A tryptophan on an exposed β-strand marks the binding site on this target, a RICIN domain-containing protein from Streptomycetaceae. The binder is a 70-residue minibinder. All structures here are computed, and the effect of each change is inferred from a prediction model's score for the interface, not measured.

Target sequence: MSRAPPRPPPEPLRRAPRALRAGPGAPGTCGEAEDRETSTGLPFLTPCTGSEDQVWIVRADRSGGVQLIGAGNSACLEAAGTAGTAVAQQVCDGSARQSWQLVDLTGGESALRHRSSGLLLAAEGTGKVDEILQLRAASCTSDPACRPAAAFRL

Starting binder sequence: QDFPDFLIDADNILSIDFIGDKLRIVYLDDDGNTHILDIKPNDDDYVTIYTEDGEEYTAPRDELDLFIYI

Co-folded model of the target and the binder:
Amino acid sequence: MSRAPPRPPPEPLRRAPRALRAGPGAPGTCGEAEDRETSTGLPFLTPCTGSEDQVWIVRADRSGGVQLIGAGNSACLEAAGTAGTAVAQQVCDGSARQSWQLVDLTGGESALRHRSSGLLLAAEGTGKVDEILQLRAASCTSDPACRPAAAFRL
Amino acid sequence: QDFPDFLIDADNILSIDFIGDKLRIVYLDDDGNTHILDIKPNDDDYVTIYTEDGEEYTAPRDELDLFIYI
């Protein structure tokens, strides 16, 4: 006798799982790792396609945050910690520069905070295609261009 | 064989949140049921996983990979 009942058929089309998007781009944009043999580069926003270069692994780190790892290149999202500077990918080393956390904003929105600097993961501008990712100050809640480019709904 | 295999696709994650010192993941299983895992890092190589049933597991840090879009 089977120890467990057979699994039911695959999910109905009406209940297909939705992908979770947790990033600063405009709707329909996804942060994409560079398609390089090396593990470094500058991620940027592209139309969401489901490509492996747009998939990020969330892995708990030792400090109470997470690493964000490009599934296509195995590199960790890293920031130097200065507002207005680009966010890059580097070899995963467990450093505080590679540690992120999801934080709640007002109005049911969220952001990804860079734990070592307290700054937010944001788009270079308003979250359009071809913008790079960069750090922005957490206090940019009053600037409409800044807040939409960093805040998202899960 | 002290813990289950927690392979969760990005397509099945409903939410990710920090609750105190834990990462909380809400996901959809293959049968369409919603589940909650809380994950707490212990050291360089291991995490503690808390299930909604109140069970605790220790797993290598890289065996619970969660996938998202940014």

At the start, the binder's last strand pairs with the target strand carrying that tryptophan, Trp56, and Val58. The binder's tail also hydrogen-bonds to the backbone of target Leu20, Ala22 and Gly31. The starting design serves as the current lead until a variant surpasses it.

## Trial 1: Positions 16 and 18

Ile16Leu/Phe18Met is superior to the starting design by the score. Both positions lie on the binder's first strand. Leu16 rests against target Leu20, as isoleucine did, while Met18 touches target Gly64 in place of the phenylalanine's contacts with Val66, Gln101 and Leu102. The flexible methionine may fit more easily, but either change could be responsible. Both are carried forward.

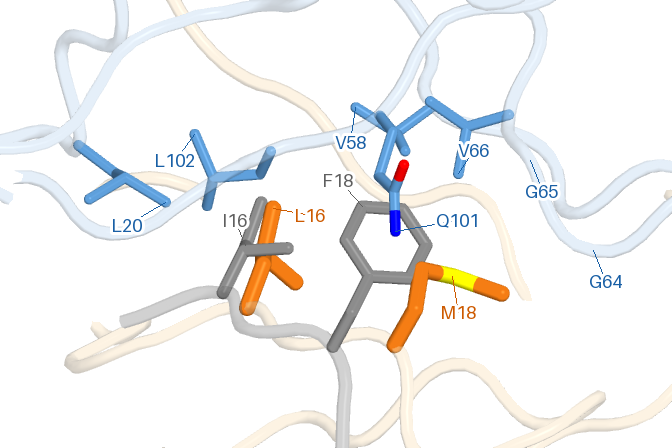
Phe18Met and Ile16Leu near target Leu20, Gly64 and Val66, with old side chains gray, new ones orange and target residues blue. Each close-up shows one of several predicted models, with close polar atoms joined by dashes; the description keeps to bonds found in a majority of the models.

## Trial 2: Position 32

Gly32Pro leaves the score about level. Neither residue makes lasting contact with the target from this spot on the binder's third strand. The pose shifts and binder Phe67 reaches target Pro12, to no evident benefit, so glycine stays.

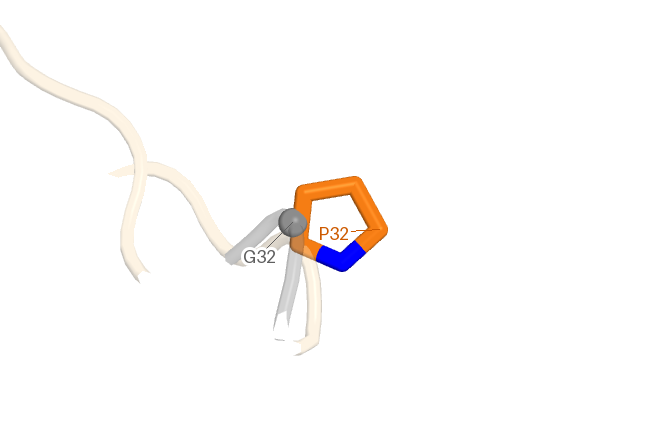
Gly32Pro, with the old binder laid onto the new pose and no target residue close enough to draw.

## Trial 3: Positions 10, 67 and 69

Ala10Pro/Phe67Lys/Tyr69Lys scores on a par with the current lead and is not kept. In a shifted pose, the loop residue Pro10 loses alanine's backbone hydrogen bond to target Leu20. On the last strand, Lys67 retains target Val55 but not Ile57. Lys69 gives up target Ala19 and Gln54, yet preserves the backbone bonds to Leu20 and Ala22, which may explain why losing two aromatic rings is tolerated.

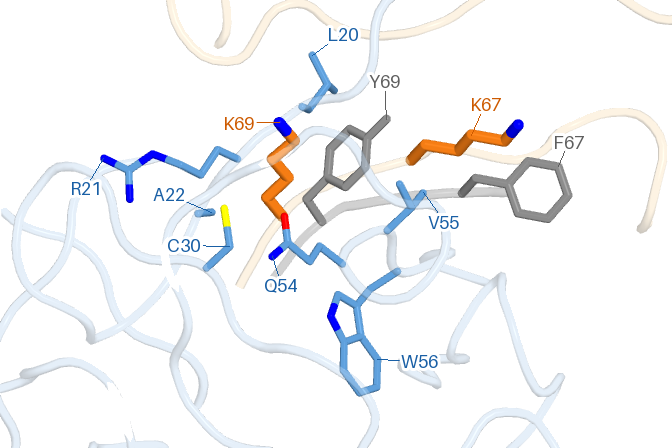
Tyr69Lys and Phe67Lys beside target Arg21, Cys30 and Val55.

## Trial 4: Positions 41 and 68

By the score, Pro41Met/Ile68Val is inferior. Met41, on the third strand, extends proline's contact with target Ala60 to Asp61 and Arg62. Val68 keeps the same target partners, Leu20, Trp56 and Val58, but the pose moves and binder Ile70 loses target Leu68. The shorter valine may fill this hydrophobic patch less well, or proline's rigidity may be missed.

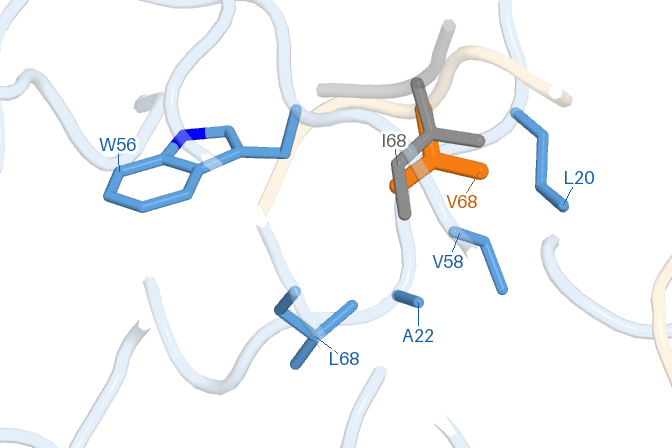
Ile68Val among target Leu20, Trp56 and Val58.

## Trial 5: Positions 16 and 66

Leu16Ser/Leu66Glu is far inferior by the score, and the model cannot place the binder with confidence. Leu16 previously lay against target Leu20, and Leu66 paired with the backbone of target Val58. Polar side chains probably suit these greasy neighbors poorly, although the two effects cannot be separated.

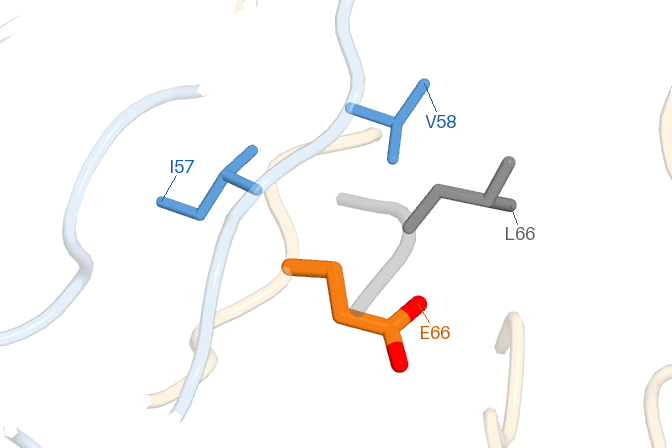
Leu66Glu near target Ile57 and Val58, with the variant laid onto the earlier pose.

## Trial 6: Position 70

Ile70Trp alone makes the design markedly inferior by the score. The terminal isoleucine had nestled against target Trp56 and Leu68 while bonding to the Gly31 backbone; with tryptophan, no reliable pose emerges. Hydrophobicity is apparently not enough, and the indole may be too bulky for the space.

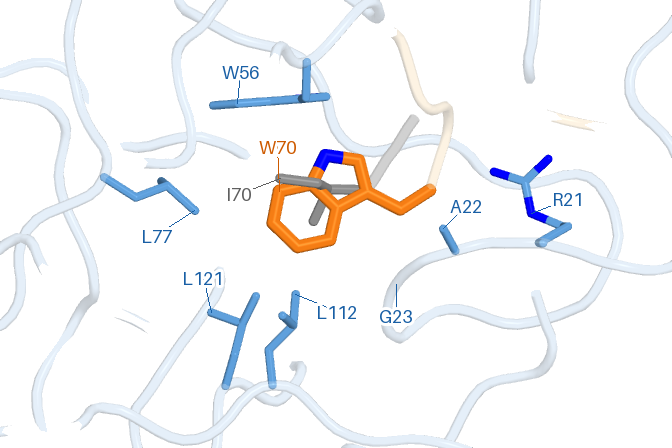
Ile70Trp near target Ala22, Trp56 and Leu77.

## Trial 7: Positions 17, 66 and 67

The score ranks Asp17Ser/Leu66Ile/Phe67Lys as superior. Ser17, on the first strand, removes a negative charge that sat near target Asp104. Ile66 keeps the backbone bond to target Val58 and now packs against it too, and its β-branched shape generally favors strands. Lys67 holds target Val55 without Ile57, and binder Pro41 gains target Arg62. Less repulsion and closer packing are both plausible causes. All three changes join the current lead.

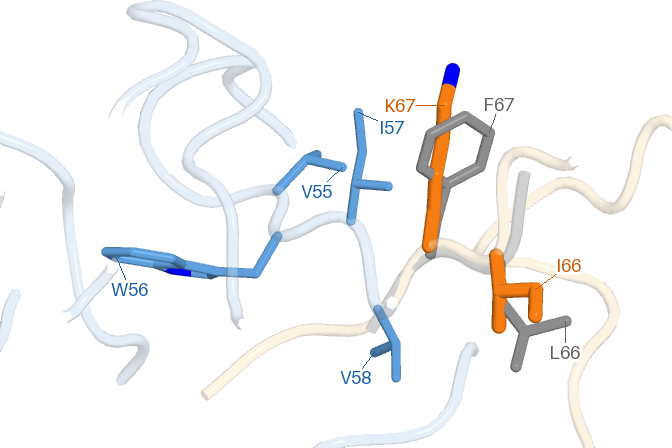
Phe67Lys and Leu66Ile along target Val55, Ile57 and Val58.

## Trial 8: Position 69

Tyr69Phe makes little difference to the score. The ring still sits among target Ala19, Arg21, Cys30, Gln54 and Val55, now also touching Gly50, and both backbone bonds persist. The hydroxyl therefore seems dispensable, though tyrosine is retained.

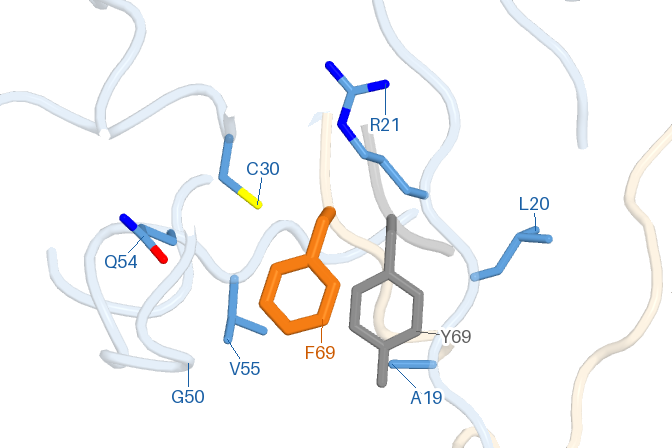
Tyr69Phe amid target Ala19, Arg21, Cys30 and Gln54.

## Trial 9: Positions 17, 43 and 61

With Ser17Asn/Asp43Gln/Arg61Tyr, the score is essentially unchanged. Asn17 grazes target Asp104 instead of Leu102, and position 43 only brushes target Arg62 before and after. In a binder loop, Tyr61 lies against target Arg59 as arginine did, trading a hydrogen bond with target Gln67 for one with the Ala60 backbone. These look like even exchanges, and none is adopted.

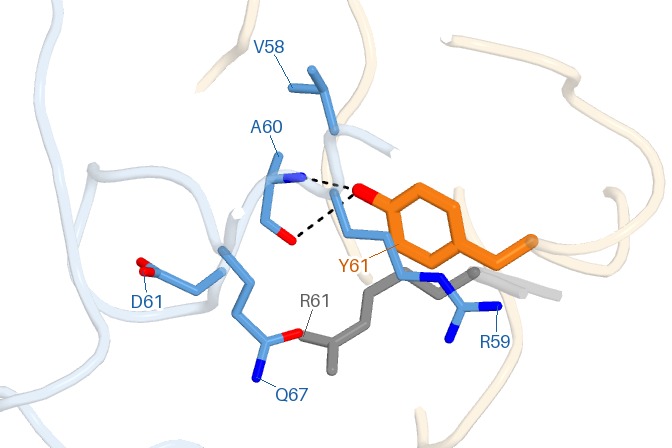
Arg61Tyr near target Arg59, Ala60 and Gln67.

## Trial 10: Positions 16, 17 and 70

Leu16Arg/Ser17Phe/Ile70Phe proves greatly inferior by the score, yielding no dependable pose. Arginine brings a charge to where leucine met target Leu20 and Val58, and phenylalanine puts a ring where isoleucine met target Trp56 and Leu68. Either could disrupt the fit. Ser17 had little contact to lose, but its replacement cannot be cleared.

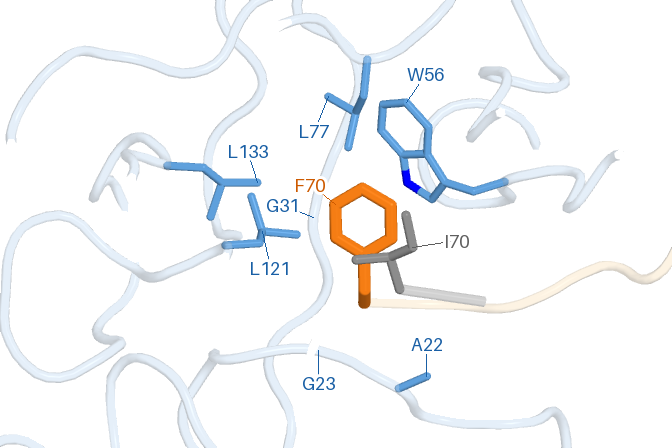
Ile70Phe near target Gly31, Trp56 and Leu77.

## Trial 11: Positions 11, 44 and 70

Asp11Tyr/Asp44Asn/Ile70Arg is inferior by a wide margin in the score, and the binder's placement becomes uncertain. Of these loop residues, Asp11 only skimmed target Pro17, Arg18 and Ala19, whereas Asp44 formed a salt bridge with target Arg62 that neutral asparagine cannot make. A long, charged arginine in Ile70's hydrophobic niche is also a likely cause.

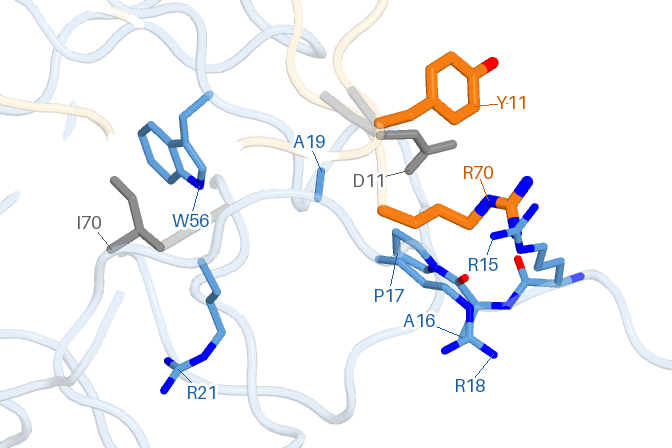
Ile70Arg and Asp11Tyr near target Arg18, Ala19 and Trp56, with the variant laid onto the earlier pose.

## Trial 12: Positions 15, 66 and 67

Ser15Glu/Ile66Met/Lys67Tyr comes out inferior by the score. Glu15, on the first strand, loses serine's faint contact with target Leu20. Met66 keeps both interactions with target Val58, and Tyr67 adds target Pro9, Pro10 and Ile57 to Val55. The contacts do not readily explain the decline, and a broader footprint evidently guarantees nothing.

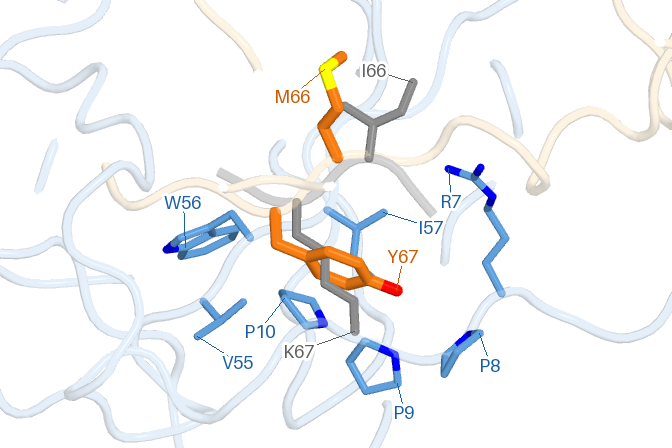
Lys67Tyr and Ile66Met near target Pro9, Pro10, Val55 and Ile57.

## Trial 13: Position 66

Ile66Val roughly ties with the current lead. Valine, also β-branched, preserves the packing and backbone bond with target Val58, suggesting that isoleucine's extra carbon adds little. Isoleucine remains.

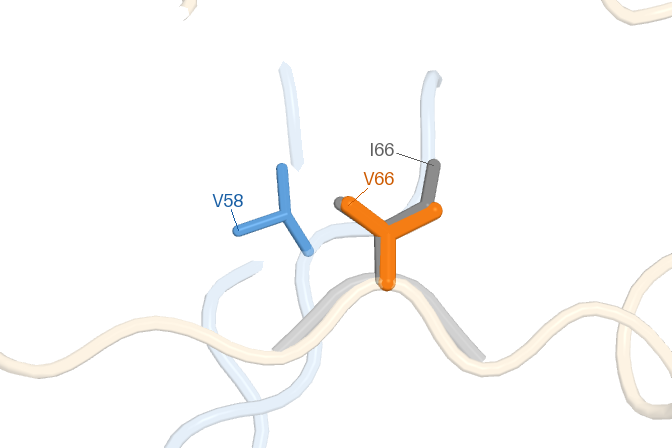
Ile66Val beside target Val58.

## Trial 14: Positions 16 and 62

The score marks Leu16Asn/Asp62Lys as far inferior. Asn16 leaves target Leu20 and Val58 and merely grazes Leu102 and Leu154, while the loop residue Lys62 loses aspartate's light contact with target Arg59. As the pose shifts, binder Ile13 gains target Leu154, but binder Leu23 loses target Val66, and binder Pro41 loses target Asp61 and Arg62. Lost hydrophobic packing at position 16 would fit the serine and arginine variants too, though repulsion between lysine and target Arg59 may contribute.

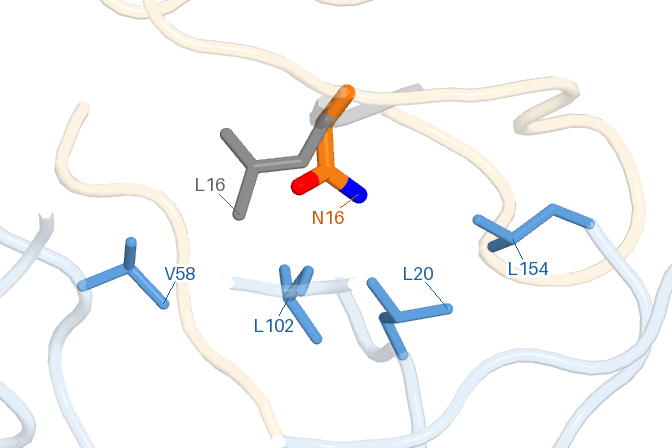
Leu16Asn near target Leu20, Val58, Leu102 and Leu154.

## Trial 15: Position 65

Asp65Gln is superior by the score and enters the current lead. Just before the last strand, aspartate lightly touched target Ile57 and Arg59; glutamine brushes only Ile57, and binder Arg61 now lies near the like-charged target Arg59. The gain belongs to this change, but the contacts hardly account for it. A neutral side chain may simply sit better beside the hydrophobic isoleucine.

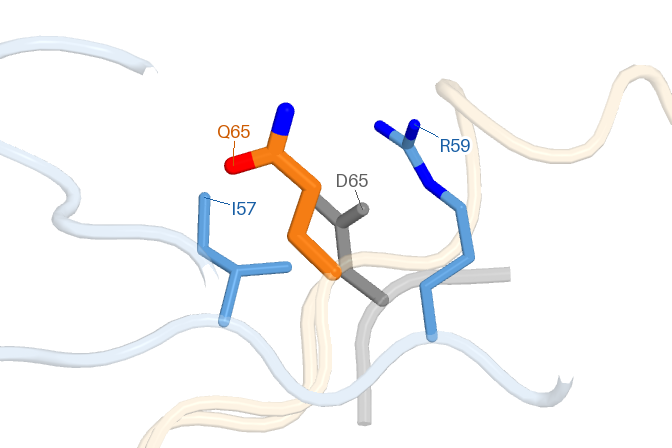
Asp65Gln beside target Ile57 and Arg59.

## Trial 16: Positions 1, 57 and 66

Gln1Phe/Tyr57Asp/Ile66Val gives a design that is inferior by the score. Position 1 stays clear of the target, while Asp57, on the fifth strand, loses tyrosine's hydrogen bond to the backbone of target Ser2. Val66 still bonds to target Val58 but no longer packs against it. Since valine was tolerated alone, the other changes or the combination are more likely responsible.

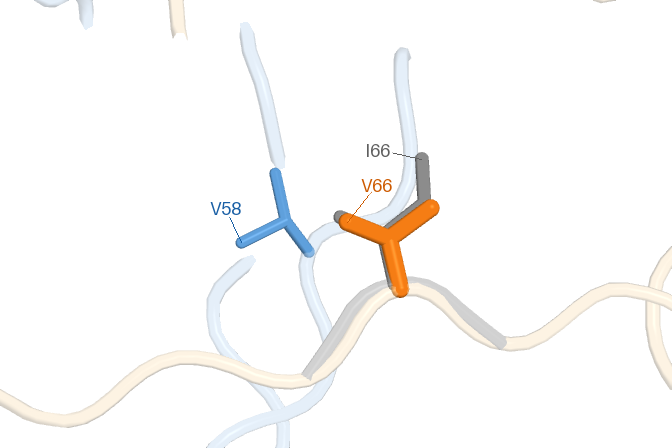
Ile66Val next to target Val58.

## Trial 17: Positions 10, 11 and 46

Ala10Pro/Asp11Glu/Tyr46Thr is superior by the score, and all three changes are kept. Pro10 retains the backbone bond to target Leu20 and adds packing on Ala19, which Glu11 also meets more fully than aspartate did. Position 46, on the fourth strand, stays away from the target. The pose shifts, bringing binder Leu28 against target Arg15 and binder Gln65 against target Ile57. Proline may steady the loop, but it lost that backbone bond in trial 3, so any benefit seems to depend on context.

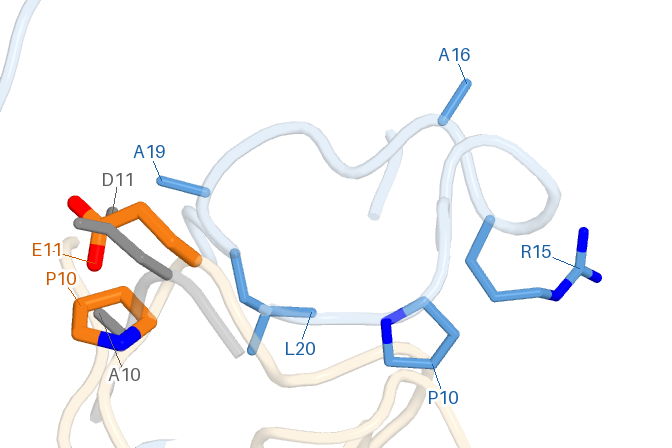
Ala10Pro and Asp11Glu near target Arg15, Ala19 and Leu20.

## The resulting design

The best design overall combines the changes from trials 1, 7, 15 and 17. It is far superior to the start by the score, and its interface is predicted with confidence.

Final binder sequence: QDFPDFLIDPENILSLSMIGDKLRIVYLDDDGNTHILDIKPNDDDTVTIYTEDGEEYTAPRDELQIKIYI

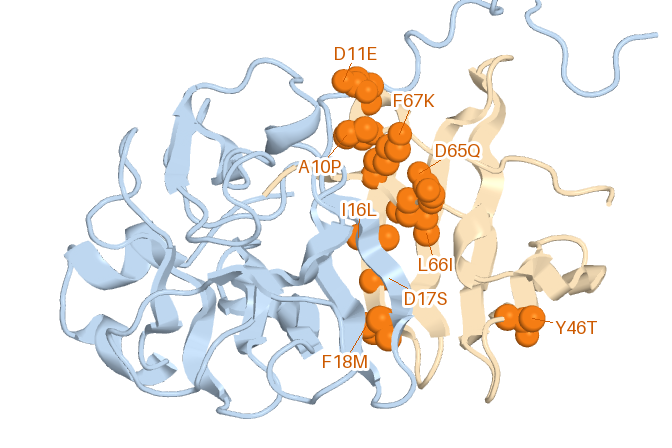
The whole final complex, with the target pale blue, the binder pale orange and side chains that differ from the start as orange spheres.

## What the target wants

The predictions favor a binder whose residues 66 to 70 form backbone bonds with target Val58, Trp56, Leu20, Ala22 and Gly31. Aliphatic side chains support that pairing: leucine at binder position 16, isoleucine or valine at 66, and isoleucine at 68 and 70. Position 69 accepts tyrosine or phenylalanine, and lysine serves at 67.

At the edges, the predictions prefer glutamine to aspartate at binder position 65. Pro10, Glu11, Ser17 and Met18 belong to favorable combinations, without individual credit. Binder Asp43 and Asp62 form modelled salt bridges with target Arg62 and Arg59, respectively.

The clearest things to avoid are large aromatic or charged residues at position 70 and polar or charged ones at 16. Every such variant is predicted to fare much worse, although only Ile70Trp is tested alone.